Scientist: The target is the delta subunit of ATP synthase from Geotalea uraniireducens, or possibly one domain of it, and the binder is a nanobody.

Target sequence: MSTNAIARRYAKALVQIGAEEGQVDKFNSELTQFNTVLAANAGLTSVFSNPAYGIEAKREILKEIIGKLALSESVAKFLQLLLDRSRLAFLPQITESYGNFADDLSGVVRPTLTSGLPLEESQIEEIKTSLTKTTGKKVMLKVQVDPSLIGGVVTKIGDKVFDGSVKTQLAKIQDILQKG

Starting nanobody: QVQLVESGGGVVQPGRSLRLSCAASGSTIRQVEEGWYRQAPGKQRELVASILAVLGTFNYADSVKGRFTISRDNSKNTMYLQMNSLKPEDTAVYYCYAEVFHLDKDKGLELEDYWGQGTQVTVSS

The two are predicted to dock like this:
């Protein structure tokens, strides 16, 4: 089973729990907080992967972090499951997959629009309205300026990249959505 | 603790239809994903169709799109696979499966996979 398949398995379970409890966004924030702690503390990450530490010692460390972050009971139990299955190292991928499922559940897409020159707010709103109409989803548009771009714009939706005119990009996005 | 029981398999002529059922017995379960796999002799087990519970979305193998339909009757806790326009290459043992999570006060969260015993579908003239 690939890393992405493993991550999706755990993410599916947690997003379903979140949906049942009305806590989908809260769980997303809590996973992100935990990832941030591990990213800032290479020593903690090393401890969780080190076989010289027994599982009971790792559980106590995890319990301490859970308490400090005041994580919800469901996320706490989820992190314990990951530790017990030796899957805590997959948490960054699990969190990314969780976010994707949460967006799908909420009907949200998060395009990143990059242009060579600053766009006026009217242009940004027009693009956002067109993306909303094309996708049928709530658009959370992130706008960036990269002066190294020579003409046109680049739009990222997930791993997919679209370039050229805005009109051309919308046609390509619609074609992809129709294929599934 | 949870048992999946397939039914509805058999021998049919090409072009005919079969409906497979997968009944879950035991305690109430929280399915994350459920569906059907099949395994023909000498081949690897392959996904046929699935339901992702939280989104209510369906996934189908390309080889069965437009011919097979997965569905669920929540009141009977039963999943179905309607197989139309059957072809000899659909001959296989069909397995239902469920990914299930349990939230236990003492043990915490458990994520388990359950499989049925399989039901034979044979499509021959």
């Amino acid at each position: 089973m690939s890393t992405n398949a493993i991550a999706r398995r755990y993410a599916k379970a947690l997003v379903q729990i979140g949906a049942e409890e009305g806590q989908v966004d809260k769980f997303n924030s809590e996973l992100t907080q935990f990832n941030t702690v591990l990213a800032a503390n290479a020593g903690l990450t090393s401890v969780f992967s080190n076989p010289a530490y027994g599982i009971e010692a790792k559980r106590e460390i995890l319990k301490e972090i859970i308490g400090k972050l005041a994580l919800s009971e469901s996320v706490a139990k989820f992190l314990q499951l990951l530790l017990d299955r030796s899957r805590l190292a997959f948490l960054p991928q699990i969190t990314e997959s969780y976010g994707n499922f949460a967006d799908d559940l909420s009907g949200v897409v998060r395009p990143t629009l990059t242009s060579g020159l600053p766009l006026e707010e009217s242009q940004i709103e027009e693009i956002k309205t067109s993306l909303t109409k094309t996708t049928g989803k709530k658009v959370m548009l992130k706008v960036q300026v990269d002066p190294s771009l020579i003409g046109g714009v680049v739009t990222k939706i997930g791993d997919k990249v679209f370039d050229g005119s805005v009109k051309t990009q919308l046609a390509k996005i619609q074609d992809i959505l129709q294929k599934g | 603790q949870v048992q999946l029981v397939e039914s509805g398999g058999g021998v049919v002529q090409p072009g005919r239809s079969l409906r497979l059922s997968c009944a879950a017995s035991g305690s109430t379960i929280r399915q994350v994903e459920e569906g059907w796999y099949r395994q023909a002799p000498g081949k690897q087990r392959e996904l046929v169709a699935s339901i992702l519970a939280v989104l209510g979305t369906f996934n189908y193998a390309d080889s069965v799109k437009g011919r097979f339909t997965i569905s669920r009757d929540n009141s009977k806790n039963t999943m179905y696979l309607q197989m139309n326009s059957l072809k000899p290459e659909d001959t296989a043992v069909y397995y239902c499966y469920a990914e299930v999570f349990h939230l236990d006060k003492d043990k915490g969260l458990e994520l388990e996979d359950y499989w049925g015993q399989g039901t034979q579908v044979t499509v021959s003239s």

Where is the site?

Colleague: It is a helical surface, covering target residues from R9 to E20 and others including K77, F78, L81, R85 and L105. Numbering is sequential along each chain, with no antibody scheme. All structures and binding outcomes here are computed predictions, not measurements. Each design is compared with its parent, the best design so far.

Scientist: Does the nanobody gain or lose affinity with L52I, in CDR2?

Colleague: It loses predicted affinity. Binder L52 rests against target K12 and F101, while isoleucine keeps only K12. Binder L111 also loses its backbone hydrogen bond to target R85. Branching nearer the backbone probably costs this side chain its reach.

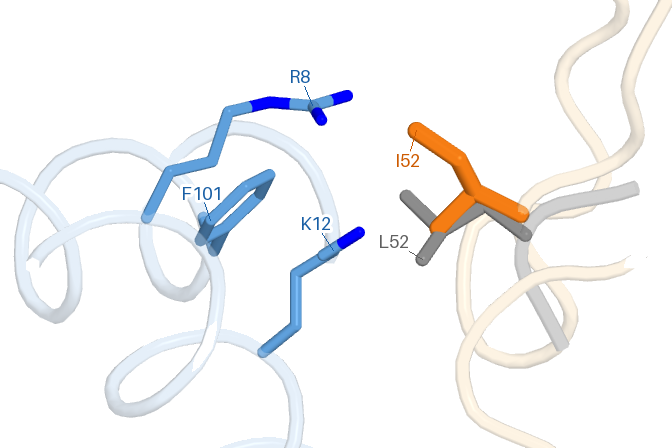
L52I beside target R8, K12 and F101, with the old side chain gray, the new one orange and target residues blue. Here and below, any dashes link polar atoms that lie close in one sampled model; the text follows the consensus of the predictions, so the two can differ.

Scientist: Does mutating the binder's own F101 in CDR3, F101L, favour binding or disfavour it?

Colleague: The prediction favours it, and this becomes the parent. Phenylalanine touches target Q16 and I17, and leucine keeps I17. A smaller hydrophobic group may fit more comfortably, though the contacts alone don't explain the gain.

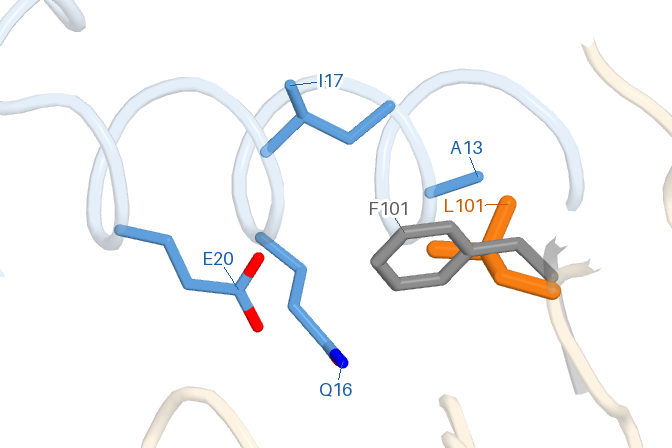
Binder F101L with target A13, Q16, I17 and E20.

Scientist: How do R30Y and V32A, both in CDR1, affect the favourability of binding?

Colleague: It goes down sharply in the model, which finds no reliable placement for the nanobody. In the parent, binder R30 forms a salt bridge with target E20, and V32 nestles against target K12 and A13. This design can't separate the two mutations.

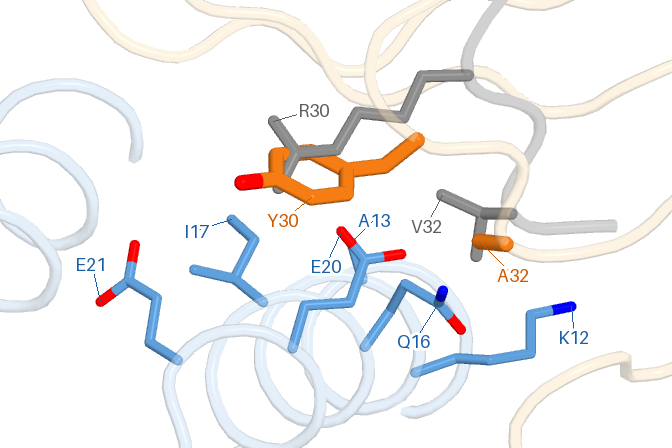
R30Y and V32A near target K12, A13, Q16 and E20.

Scientist: Following R30Y alone, how does the binder compare with the parent?

Colleague: It is predicted to bind far worse. Tyrosine still touches target E20 but cannot form a salt bridge, and neighbouring binder Q31 loses its hydrogen bond to target Q16. The charge pair likely helps anchor the loop.

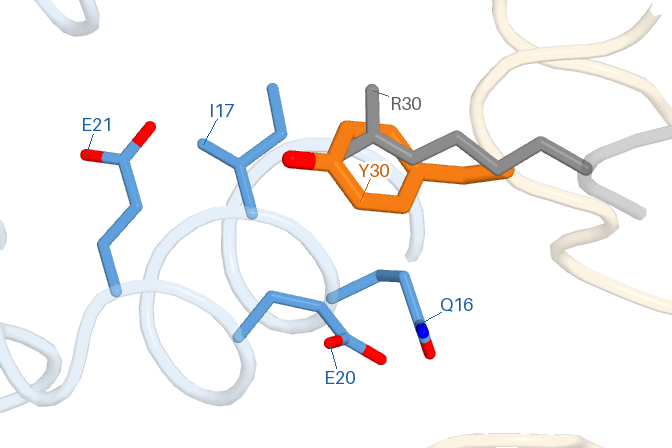
R30Y with target Q16, I17, E20 and E21.

Scientist: Suppose V32A comes with K107G in CDR3. Is binding predicted to drop?

Colleague: Yes, steeply. Alanine keeps target K12 but loses A13. Binder K107 has no lasting contact, and glycine only grazes target K77. Binder L103 and L109 also leave K77, and L111 leaves target Y10. Lost packing or a more flexible CDR3 could be responsible.

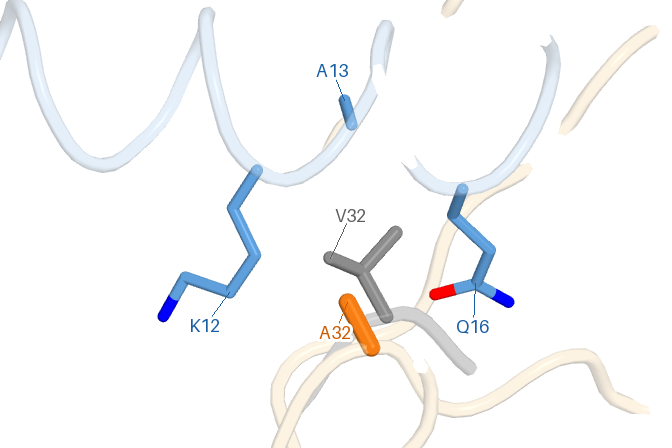
V32A beside target K12, A13 and Q16.

Scientist: Does combining V54Q in CDR2 with E99D in CDR3 gain or lose affinity?

Colleague: It loses a lot of predicted affinity. Binder V54 lies against target V15, Q16 and L105, whereas glutamine keeps only Q16, adding a hydrogen bond. Binder E99 pairs with target R9 and K12, but the shorter aspartate reaches only R9. Nearby contacts shift too, with binder Q31 losing its bond to Q16. Either mutation could be costly.

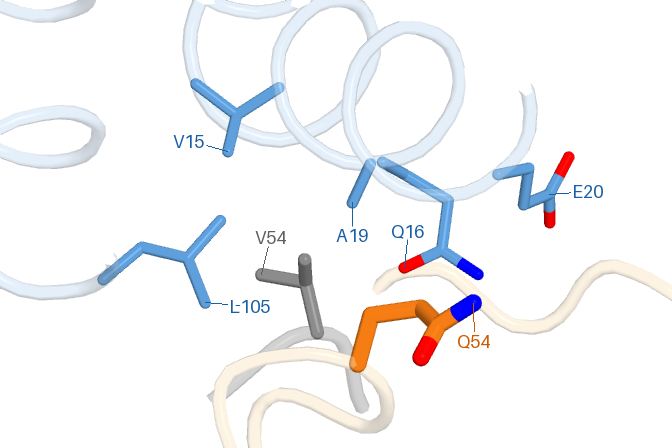
V54Q with target V15, Q16, A19 and L105.

Scientist: Do R30W and L101I favour binding?

Colleague: They strongly disfavour it in the prediction, leaving the binder's position uncertain. Tryptophan, like tyrosine, lacks the charge to pair with target E20. Isoleucine reshapes the side chain that meets target I17, but its share of the loss is unknown.

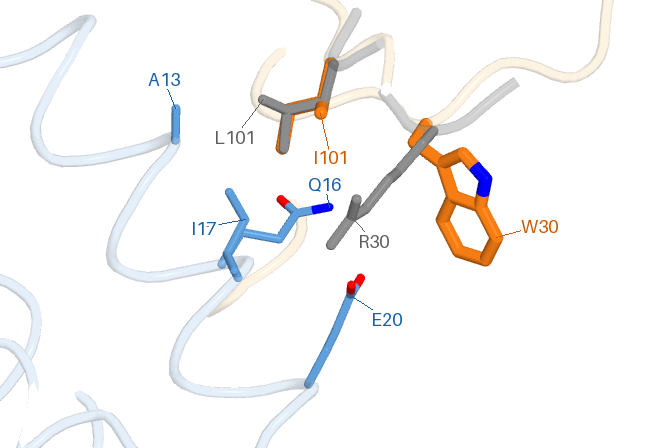
L101I and R30W near target A13, Q16, I17 and E20.

Scientist: How is the favourability of binding affected by L109I and E112L, in CDR3?

Colleague: It is about unchanged in the model, so the parent stays. Isoleucine keeps leucine's contacts with target I17, K77, F78 and L81. Binder L112 only brushes target R9 and R85, giving up the salt bridge to R85, and binder L103 leaves K77. That bridge seems dispensable, unless the mutations offset each other.

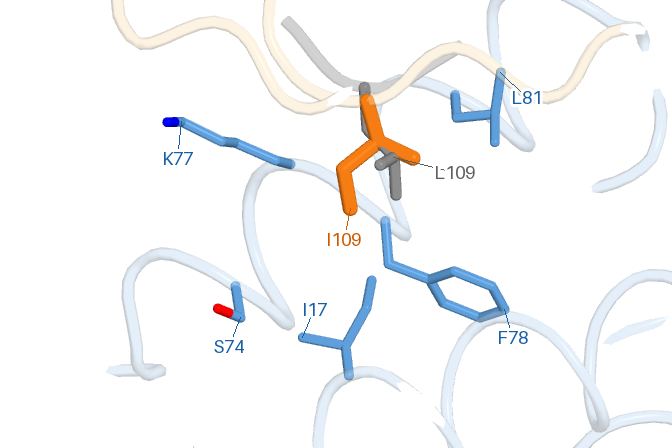
L109I among target I17, K77, F78 and L81.

Scientist: Following Y97F and L111F in CDR3, how does the binder compare?

Colleague: It is expected to bind far worse, and no dependable complex emerges. Binder Y97 has no regular target contact. Binder L111 sits against target R9, Y10 and A13, with backbone hydrogen bonds to R9 and R85. A ring may crowd that spot, though Y97F could matter too.

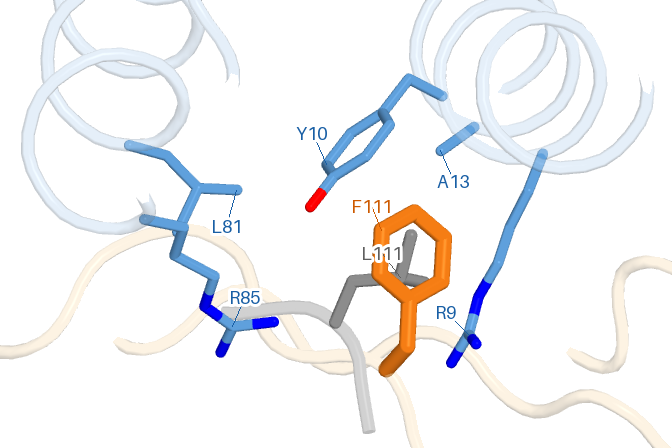
L111F with target R9, Y10, A13 and R85.

Scientist: Assume E33W in CDR1. Is binding predicted to drop?

Colleague: Yes, it is. The parent's E33 forms salt bridges with target R8 and K12. Tryptophan only leans on K12, which apparently can't replace the charge attraction.

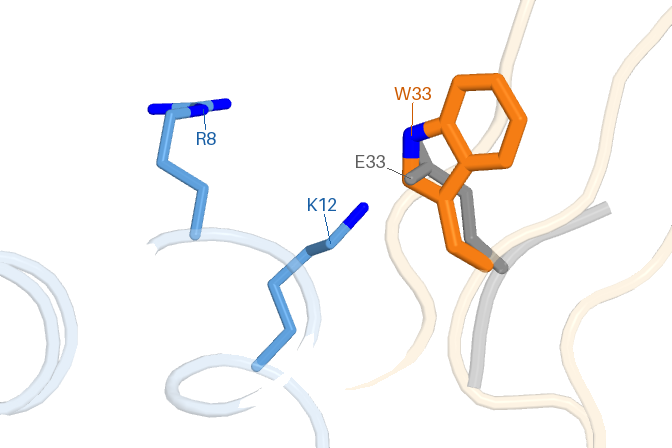
E33W beside target R8 and K12.

Scientist: Is affinity gained or lost with Y97D and L111W?

Colleague: Much is lost in the prediction, with no trustworthy binding position. Tryptophan is bulkier still where binder L111 meets target R9, Y10 and A13, so crowding is plausible. But position 97 changes again, and a charge there might disturb the nanobody itself.

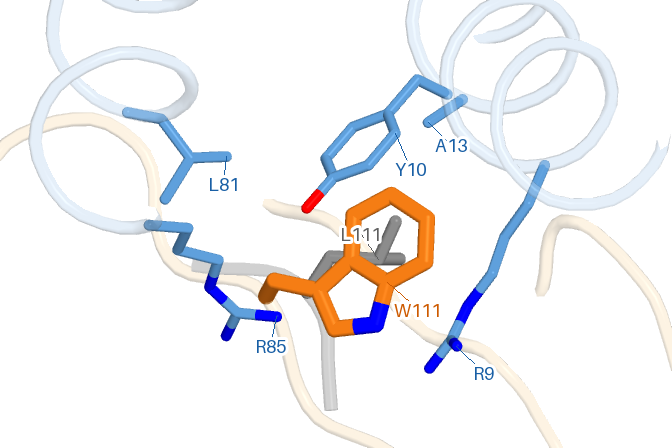
L111W with target R9, Y10, A13 and R85.

Scientist: Does E33I favour binding or disfavour it?

Colleague: The model strongly disfavours it and cannot place the binder with confidence. Isoleucine can't pair with target R8 or K12. Since tryptophan also loses ground, this position probably needs its negative charge.

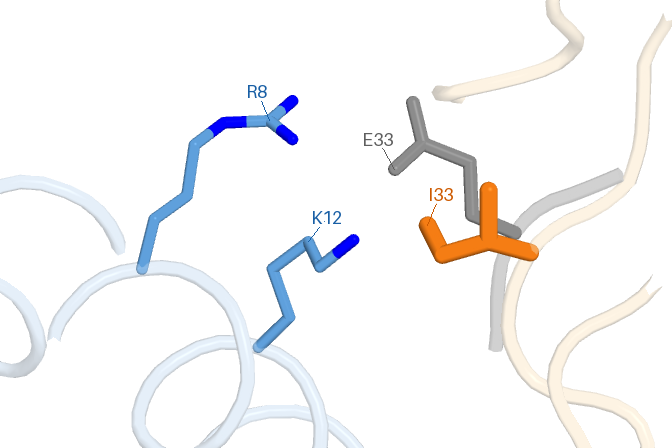
E33I laid onto the earlier design's pose, beside target R8 and K12.

Scientist: What does V54L do to the favourability of binding?

Colleague: It falls sharply in the prediction. Leucine keeps valine's contacts with target V15, Q16 and L105 and adds A19, while binder L109 loses target K77. The contacts don't readily explain so large a loss, but the longer side chain may nudge the whole nanobody.

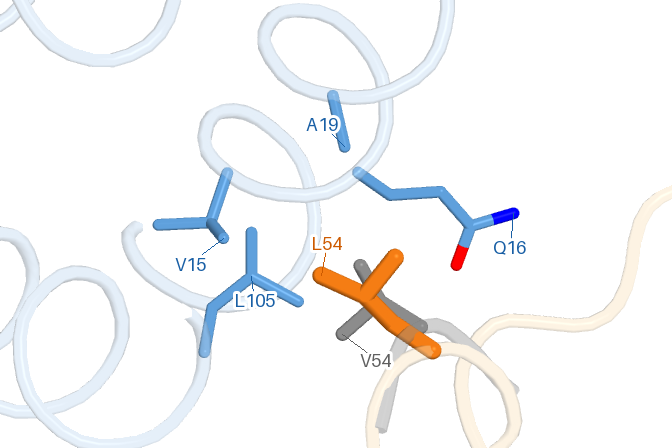
V54L with target V15, Q16, A19 and L105.

Scientist: Following G108R and E110Q in CDR3, how does the binder compare with the parent?

Colleague: It is predicted to bind better and becomes the parent. Binder G108 has no stable contact, and arginine ends up near the similarly charged target R59. Glutamine turns E110's salt bridge with target R85 into a hydrogen bond. Binder E33 also loses target R8, and L103 loses K77. These contacts don't account for the gain, and neither mutation can take sole credit.

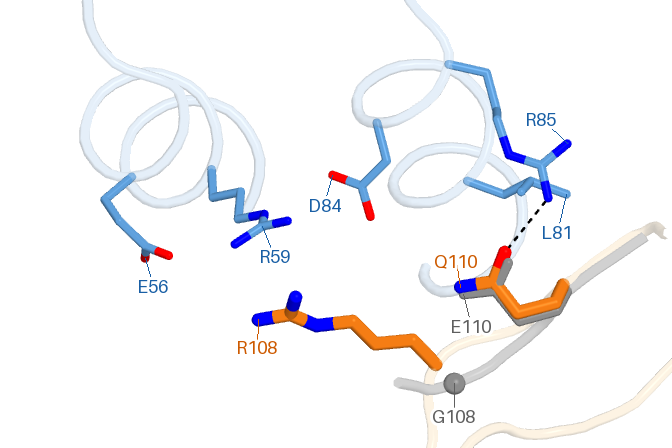
E110Q and G108R near target E56, R59, D84 and R85.

Scientist: Assume A53V in CDR2 and E112D in CDR3. Is binding predicted to drop?

Colleague: No, it is predicted to stay about level, so the parent stands. Binder position 53 just skims target Q16 either way, and aspartate preserves the salt bridge with target R85.

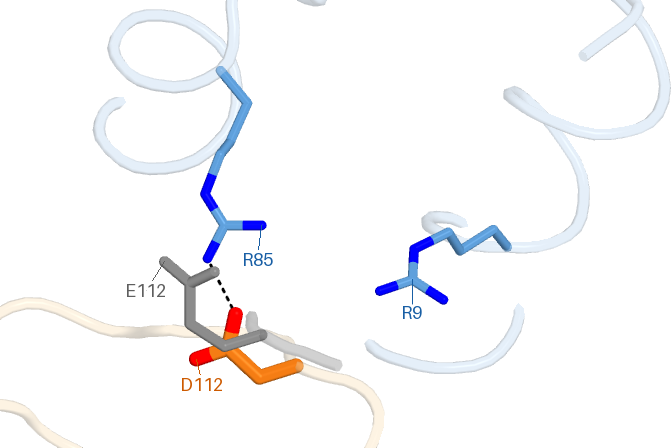
E112D beside target R9 and R85.

Scientist: Which design is best overall?

Colleague: The one carrying F101L, G108R and E110Q. It is predicted to bind far better than the start, with a confidently modelled interface.

Final nanobody: QVQLVESGGGVVQPGRSLRLSCAASGSTIRQVEEGWYRQAPGKQRELVASILAVLGTFNYADSVKGRFTISRDNSKNTMYLQMNSLKPEDTAVYYCYAEVLHLDKDKRLQLEDYWGQGTQVTVSS

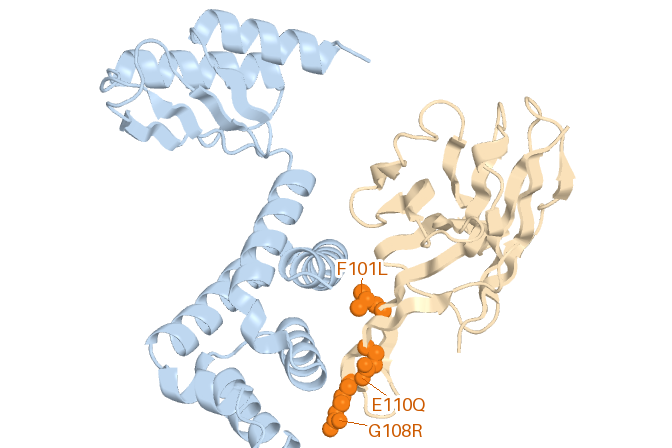
The final complex, with the target pale blue, the binder pale orange and side chains that differ from the start as orange spheres.

Scientist: So what does this target want from a binder?

Colleague: The predictions favour complementary charges along the helix from target R9 to E20. Keep binder R30 opposite E20 and binder E33 opposite K12, and avoid hydrophobic replacements at either. Binder E99 pairs with R9 and K12, and D113 with R9, though neither is tested alone.

They also favour medium-sized aliphatic side chains of the appropriate shape: leucine over isoleucine at binder 52, valine over leucine at 54, and leucine over phenylalanine at 101. Leucine or isoleucine at 109 appears to suit target I17, F78 and L81. Keeping V32 and L111 looks prudent, and so does avoiding aromatics at 111, although that evidence comes from paired mutations.

Around target R85 the predictions are more permissive: binder 112 seems tolerant, and neutral Q110 is favoured together with R108. Avoid adding bulk merely to make more contacts, since modelled binding can fall even as a side chain touches more of the target.